Biochemist: The surface to be covered is a patch of loops and neighbouring strands on a cupin domain-containing protein from an unclassified Streptomyces. Its partner is a 63-residue minibinder.

The target sequence is: MAPAPPGVRTAPLERHDAVPEPATTTTPAPDLAPGPAPSPRTAAPETPSLEGWSIVHVDDSVPWIPWGSDGKARARLTARADGYLMALVEAEPGYVTDPHTHAHTEFLYVIEGDCVNQGVPMTTGDVFAAAAGSRHSHFEALTPVRYLSVFKLPQDREDG

The starting binder is: MTKEERMKFKDKRIKKLLKKLAKKDKKKAKKYAKEMNEAKKNGDVQKLFEIMVMILEELYYVQ

Here is the predicted structure of the unmutated complex.
């Protein structure tokens, strides 16, 4: 039934060392001292620039908005740069997108679930890229689907 | 849903959002209202969707 080798087996274990024990007169440094201190104890490494970055922790503070026209999908708008947006979409079975022509390339990654896109079945892990000018006539969720859509909104020439 | 039902749904939603935006930025609210009316005249459901997303960005992501 269940094996009952009690105790250690294996190894262990006690492997004599994860690191060779130094032959020194001192005890191992207590706590292996924080080796080089984290940045604050020496000249700090340069802080990376976040200019131009959009980093979003997706949590309850990111609101859901309705998606599509049939009441069967919702989205969170997350990261953005250069007019592109990353929308995290959750769709119920039977969700169908509005037909449209892509003003800009759209990328989509199926995080989980099954859908049919332009007559092509897609499942967890599948992706598409739809070039600007292409027609998106059918996207339908067959199961609950979560997907990431990256697309660009039209941008006025009067920035700001 | 028919195209007209989709247009009506988005129109109703966008009008509510525009009221909120006007309290924050009246100039942008007037701009989007004009764009919404043009999209309605053209029967452009996708443009209405894009307008709705842009208004939501102004309300929740721009200070």
């Amino acid at each position: 039934m269940a094996p009952a080798p009690p105790g250690v087996r294996t190894a262990p274990l006690e492997r004599h060392d994860a690191v060779p024990e130094p032959a020194t007169t001192t005890t191992p440094a207590p706590d292996l001292a924080p080796g080089p201190a984290p940045s604050p104890r020496t000249a700090a490494p340069e802080t990376p620039s976040l200019e131009g970055w959009s980093i979003v922790h997706v949590d309850d503070s990111v609101p859901w908005i309705p998606w599509g026209s049939d009441g069967k999908a919702r989205a969170r708008l997350t990261a953005r740069a250069d007019g592109y947006l990353m929308a995290l979409v959750e769709a119920e079975p039977g969700y169908v997108t509005d037909p449209h022509t892509h003003a800009h390339t759209e990328f989509l990654y199926v995080i989980e679930g099954d859908c049919v896109n332009q007559g092509v079945p897609m499942t967890t892990g599948d992706v598409f890229a739809a070039a600007a000018g292409s027609r998106h006539s059918h996207f339908e969720a067959l199961t609950p689907v979560r997907y990431l859509s990256v697309f660009k909104l039209p941008q006025d020439r009067e920035d700001g | 849903m028919t195209k007209e039902e989709r247009m009506k749904f988005k129109d109703k939603r966008i009008k509510k959002l525009l009221k909120k935006l006007a309290k924050k930025d009246k100039k942008k609210a007037k701009k989007y209202a004009k764009e919404m009316n043009e999209a309605k005249k053209n029967g452009d459901v996708q443009k209405l969707f894009e307008i709705m997303v842009m208004i939501l960005e102004e309300l929740y992501y721009v200070q």

Structural biologist: All structures and outcomes here are predictions, and no experiment supports them. Each step is compared with the baseline, the best design so far. Initially that is the starting binder, which has no reliable placement on the target.

Biochemist: What comes of asparagine in place of Arg6, with leucine in place of Glu50?

Structural biologist: The pair scores below the baseline. These mutations sit in the binder's first and third helices, but neither design docks convincingly, so contacts offer no explanation.

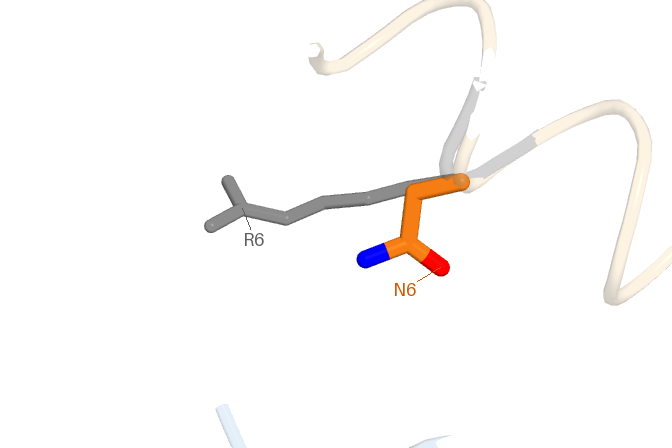
Asparagine (orange) in place of Arg6 (gray), with no target residue (blue elsewhere) close enough to draw. In every panel, a dashed line is a polar contact in that particular model; only those that persist from model to model count as bonds in the text.

Biochemist: And tyrosine in place of Phe49, in the third helix?

Structural biologist: Predicted binding is weaker. The ring gains a hydroxyl, but its surroundings remain uncertain.

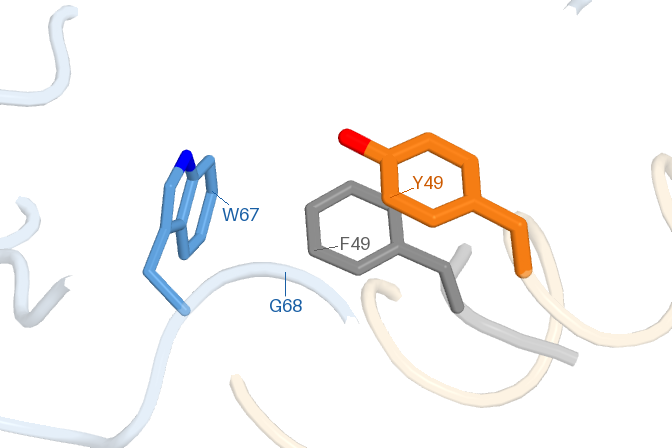
Tyrosine in place of Phe49, with target Trp67 and Gly68.

Biochemist: What about tryptophan in place of nearby Lys47?

Structural biologist: It scores about level with the baseline. Trading a charge for a large ring leaves the placement unresolved, and the starting sequence stays.

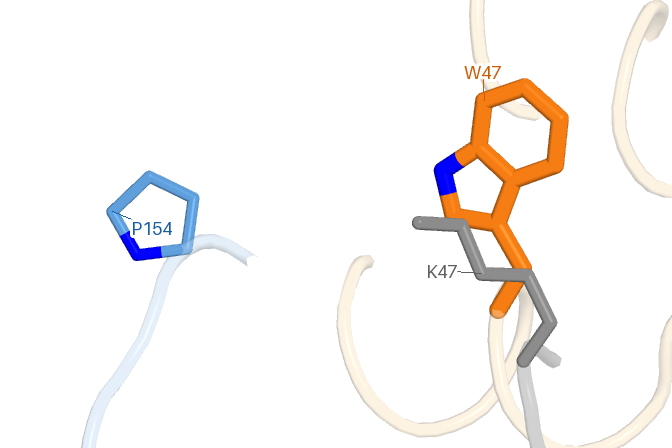
Tryptophan in place of Lys47, with target Pro154.

Biochemist: How does leucine in place of Arg13 fare?

Structural biologist: Computed binding goes up sharply, making this the baseline. The binder now docks confidently, with Leu13 on its first helix resting against target Pro66. A compact hydrophobic side chain probably suits that nonpolar ring better than a long, charged one.

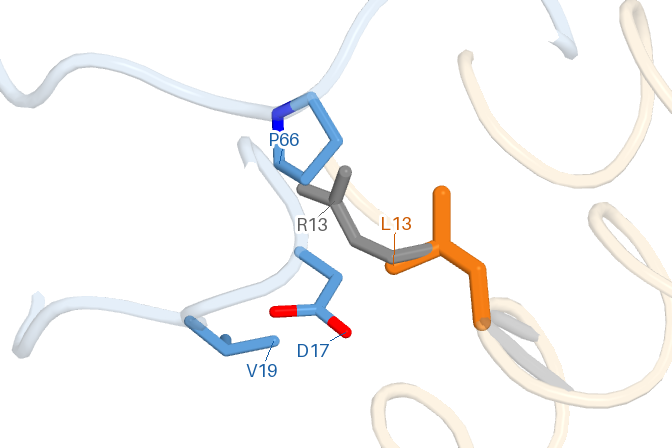
Leucine in place of Arg13, with target Asp17, Val19 and Pro66.

Biochemist: Next, histidine in place of Arg6 and tryptophan in place of Leu56?

Structural biologist: That design is far inferior by the score, and its placement becomes uncertain. In the baseline, Arg6 forms a salt bridge with target Asp98, while Leu56 lies against target Ile65 and Leu77. Lost charge, added bulk or both could be responsible.

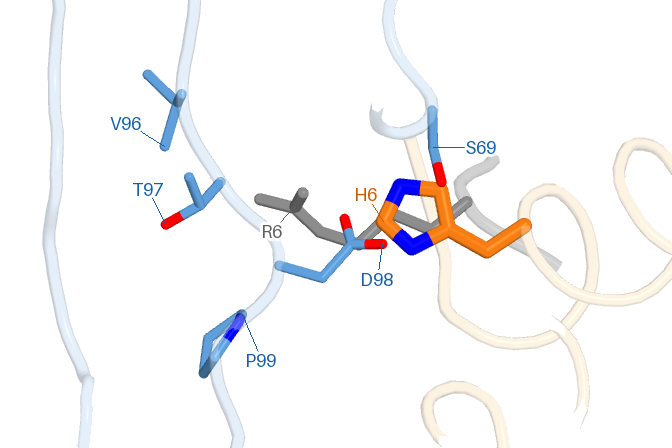
Histidine in place of Arg6, with target Ser69 and Asp98.

Biochemist: What does isoleucine in place of Leu56 do?

Structural biologist: It scores above the baseline and is kept. This third-helix residue retains target Ile65 but leaves Leu77, while binder Glu57 gains contact with target Arg80. The different branching may let the helix settle more favorably.

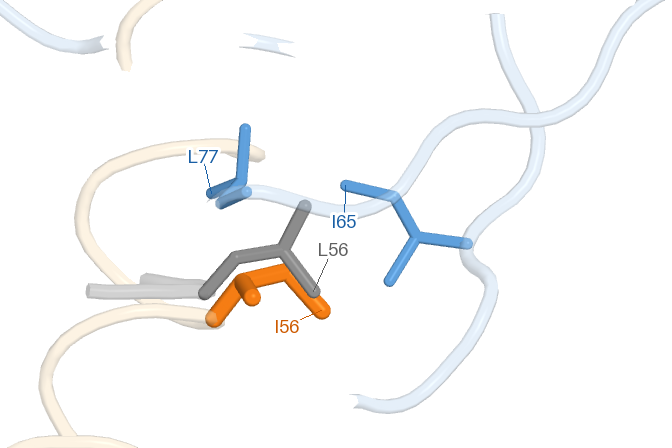
Isoleucine in place of Leu56, with target Ile65 and Leu77.

Biochemist: And lysine in place of Arg6, plus isoleucine in place of Leu13?

Structural biologist: Predicted binding is much weaker. Arg6's contacts with target Ser69 and Asp98, and Leu13's with target Pro66, give way to an uncertain arrangement. Charge and hydrophobicity are conserved, so shape seems to matter at one or both positions.

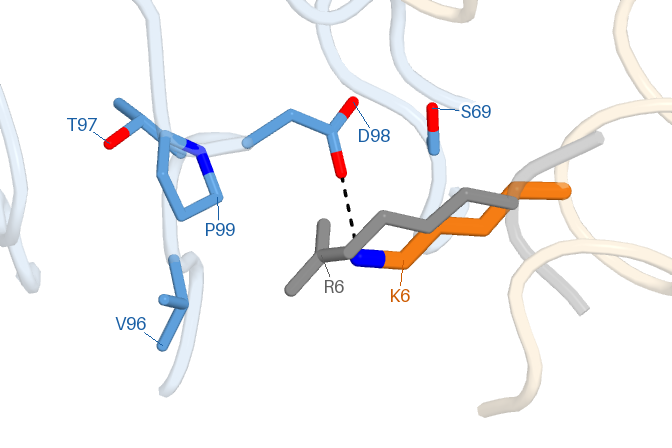
Lysine in place of Arg6, with target Ser69 and Asp98.

Biochemist: What happens with tyrosine in place of Gln46, in the third helix?

Structural biologist: Computed binding goes down. Glutamine touches target His100 and hydrogen-bonds to the backbone of target Thr101. Tyrosine keeps His100 and adds target Asp98, but gives up that bond, and binder Lys10 loses one to target Ser69. Those losses may outweigh the new contacts.

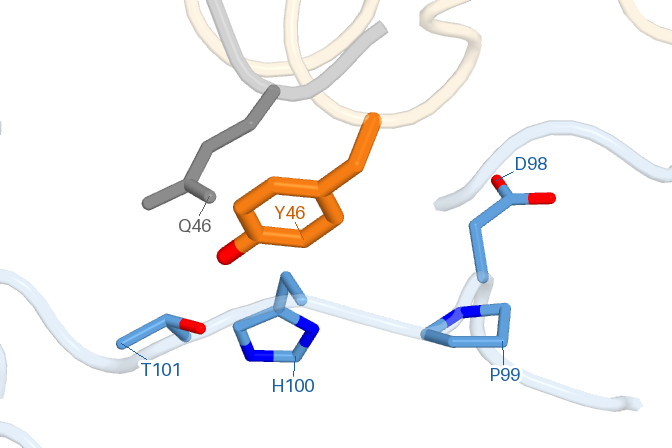
Tyrosine in place of Gln46, with target Asp98, His100 and Thr101.

Biochemist: How about isoleucine in place of Met7?

Structural biologist: Predicted binding is essentially unchanged, so methionine stays. Neither side chain consistently reaches the target from this first-helix position.

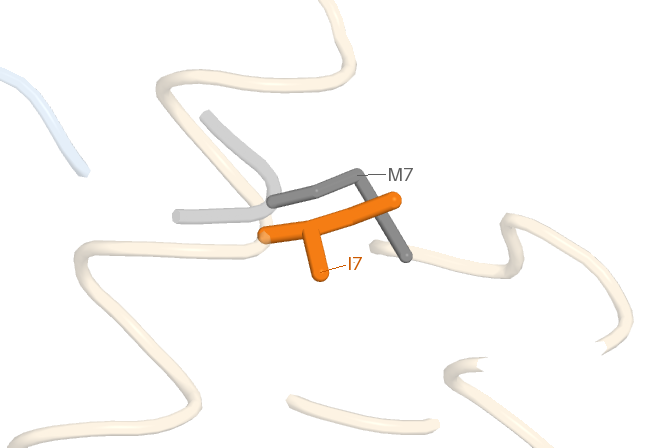
Isoleucine in place of Met7, with no target residue near enough to show.

Biochemist: And glutamate in place of Phe9, on the same helix?

Structural biologist: That scores far below the baseline. The ring lies against target Ser69 and Gly71, whereas glutamate only grazes Ser69. The binder shifts, separating its Phe49 from target Phe151 and its Met52 from target Trp67.

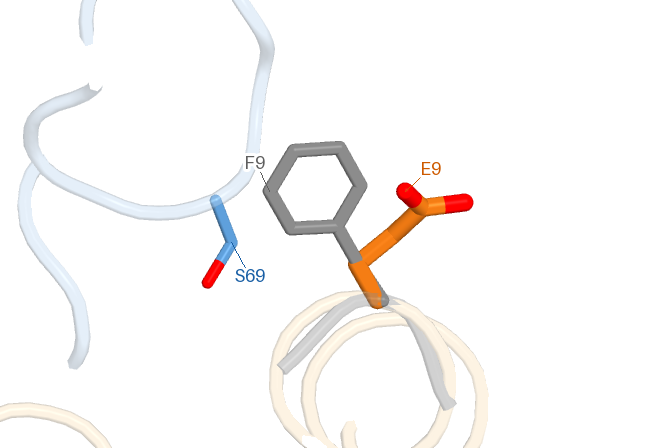
Glutamate in place of Phe9, with target Ser69.

Biochemist: What of uncharged glutamine in place of Phe9?

Structural biologist: It too is far inferior by the score. Glutamine hydrogen-bonds to the backbone of target Ser69, yet the binder moves and sheds the same third-helix contacts. This suggests that losing the ring matters, beyond any effect of charge.

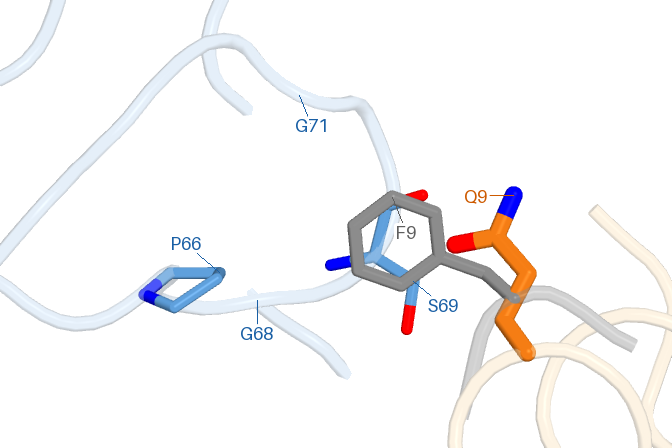
Glutamine in place of Phe9, with target Pro66, Gly68, Ser69 and Gly71.

Biochemist: Where does glycine in place of Met52 lead?

Structural biologist: Computed binding goes down steeply. Methionine leans on target Trp67, and glycine has no side chain to replace that contact. Its flexibility may also loosen the third helix.

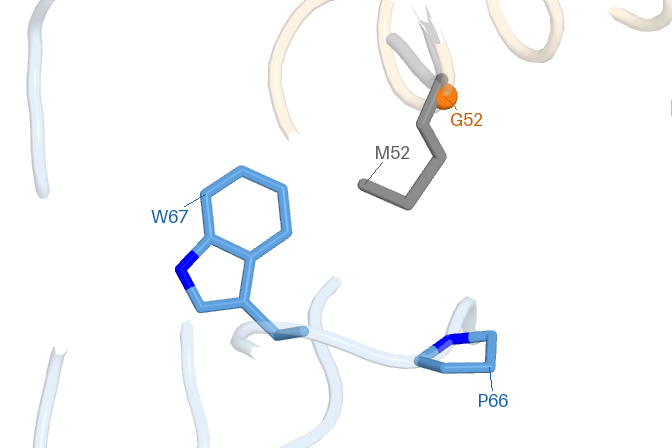
Glycine in place of Met52, with target Pro66 and Trp67.

Biochemist: And tyrosine in place of Met1, in the binder's opening loop?

Structural biologist: Predicted binding is far weaker. Methionine touches target Ser69 and Asp70, while the variant cannot be placed reliably. A rigid ring perhaps fits poorly where a flexible chain lies.

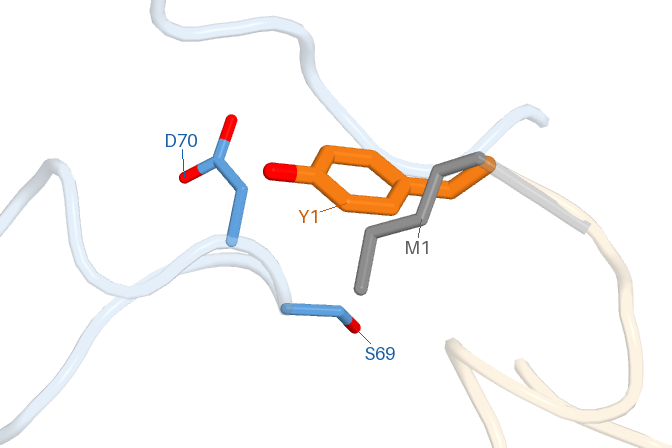
Tyrosine in place of Met1, with target Ser69 and Asp70.

Biochemist: The next step puts valine in place of Lys10, in the first helix. What follows?

Structural biologist: The score hardly moves, and lysine stays. Its hydrogen bonds to target Gly68 and Ser69 and salt bridge with target Asp98 give way to simple packing against Ser69. Binder Arg6 may compensate, gaining hydrogen bonds and a salt bridge with target Asp70.

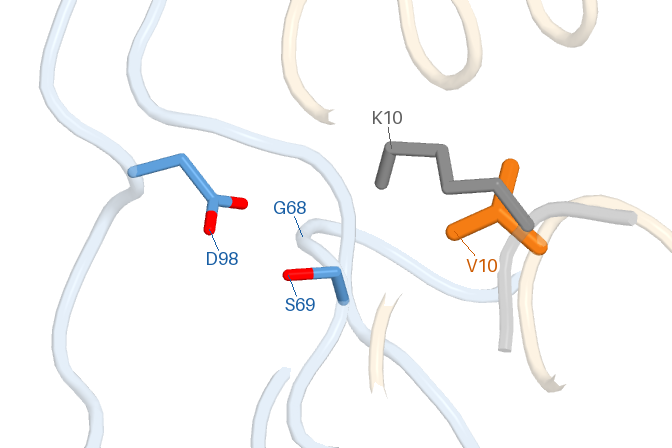
Valine in place of Lys10, with target Gly68, Ser69 and Asp98.

Biochemist: What about tryptophan in place of both Phe9 and Tyr60?

Structural biologist: The pair scores far below the baseline. Binder residue 9 keeps target Ser69 but trades Gly71 for Gly68, while residue 60, in the third helix, still meets target Pro63. These modest changes don't explain the drop, and neither mutation can be singled out.

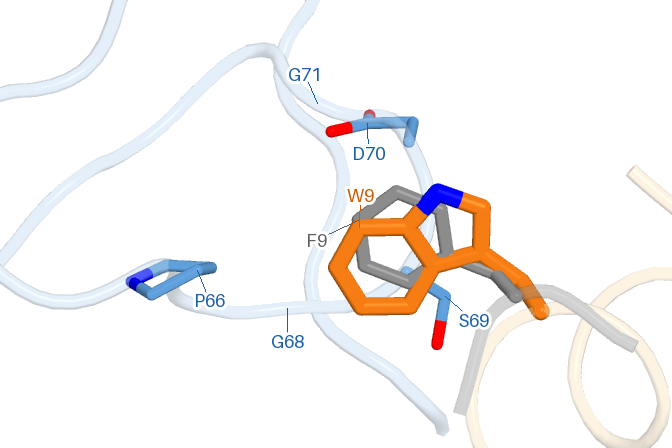
Tryptophan in place of Phe9, with target Gly68, Ser69 and Gly71.

Biochemist: And glutamate in place of Met1?

Structural biologist: Computed binding goes down a long way. Where methionine nestles against target Ser69 and Asp70, glutamate brings a negative charge close to that aspartate, probably repelling it. The binder shifts, and its Lys10 loses its bonds to target Ser69 and Asp98.

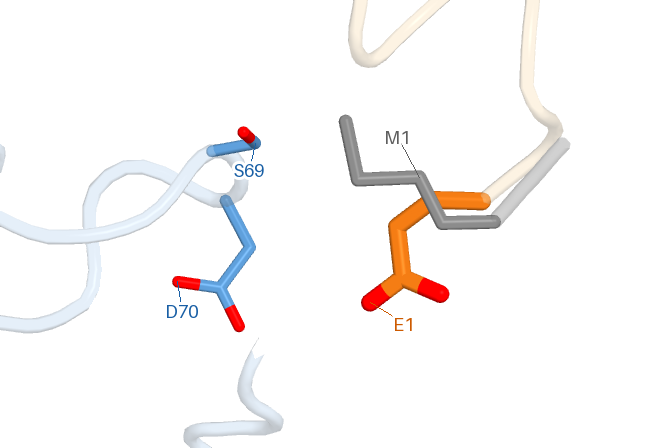
Glutamate in place of Met1, with target Ser69 and Asp70.

Biochemist: How do asparagine in place of Lys10 and glutamate in place of Asp11 fare?

Structural biologist: Together they are superior by the score, and both carry forward. Asn10 keeps a hydrogen bond to target Ser69 but lacks lysine's salt bridge, and residue 11 has no lasting contact before or after. The binder repositions, its Arg6 gaining a salt bridge with target Asp70 and a hydrogen bond to the backbone of target Val96. That may explain the gain, though neither mutation is tested alone.

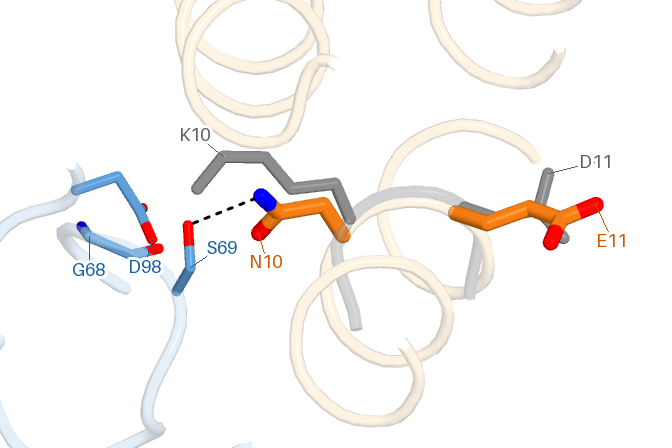
Asparagine in place of Lys10 and glutamate in place of Asp11, with target Gly68, Ser69 and Asp98.

Biochemist: What about tyrosine in place of Gln46 again, now with phenylalanine in place of Lys47?

Structural biologist: Predicted binding is stronger, and this becomes the baseline. Tyr46 adds target Asp98 to glutamine's His100 contact, while binder residue 47 only brushes target Pro154 either way. Binder Asn10 gains a hydrogen bond to the backbone of target Gly68. The bond to target Thr101 is already gone before this step, so tyrosine may cost less now, but phenylalanine could also contribute.

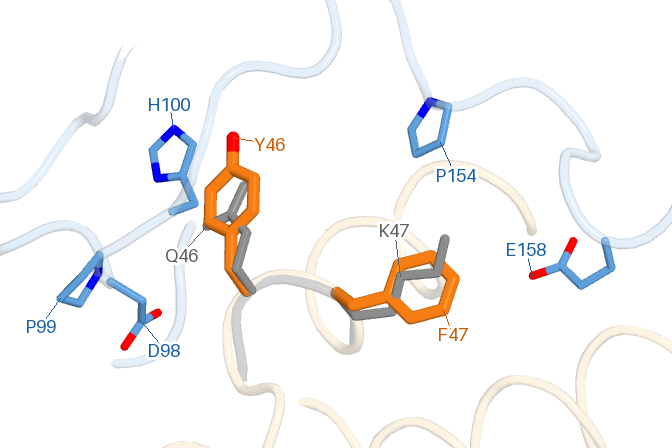
Tyrosine in place of Gln46 and phenylalanine in place of Lys47, with target Asp98, His100 and Pro154.

Biochemist: And aspartate in place of Tyr46?

Structural biologist: It scores far below the baseline, with no dependable docking. The ring that meets target Asp98 and His100 is gone, and the new negative charge plausibly repels Asp98.

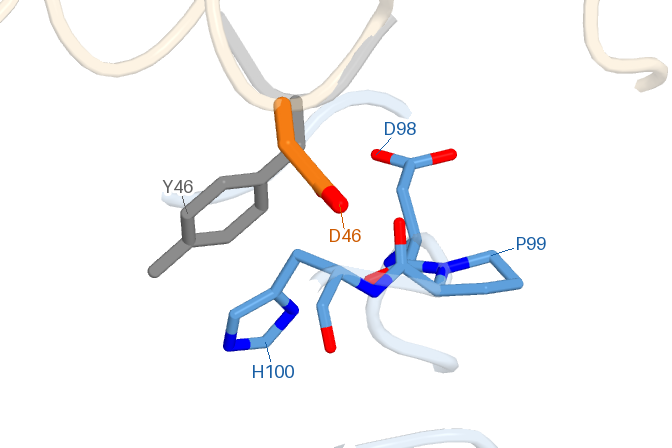
Aspartate in place of Tyr46, with target Asp98, Pro99 and His100.

Biochemist: Which design comes out best overall?

Structural biologist: The one carrying Asn10, Glu11, Leu13, Tyr46, Phe47 and Ile56. It has a confidently modelled interface and far stronger predicted binding than the start.

Its sequence is: MTKEERMKFNEKLIKKLLKKLAKKDKKKAKKYAKEMNEAKKNGDVYFLFEIMVMIIEELYYVQ

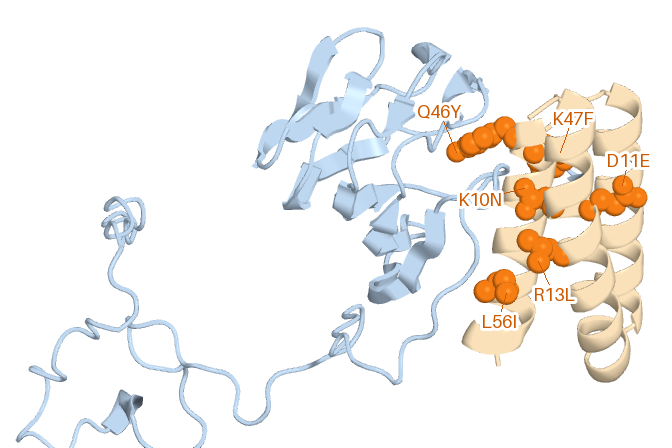
The final complex, with the target pale blue, the binder pale orange and side chains that differ from the start as orange spheres.

Biochemist: So what does this target want from a binder?

Structural biologist: Along the target loop from Pro66 to Gly71, the predictions favor flexible Met1, aromatic Phe9 and hydrophobic Leu13 on the binder, with Arg6 bridging target Asp70 and Asp98. Binder position 10 is more tolerant, and asparagine there supplies hydrogen bonds.

On the third helix, they favor mostly hydrophobic packing: binder Phe49 and Val53 against target Trp67, Ile56 against target Ile65, and Met54 against target Leu153 and Pro154. Binder Glu57 pairs with target Arg80. Tyr46 covers target Asp98 and His100, though it is favored only alongside the other late mutations.

The predictions argue against acidic side chains at binder positions 1 and 46, beside the target's aspartates, and against tyrosine at 1, polar replacements for Phe9 or glycine at 52. Even conservative mutations at 6 and 13, made together, are disfavored.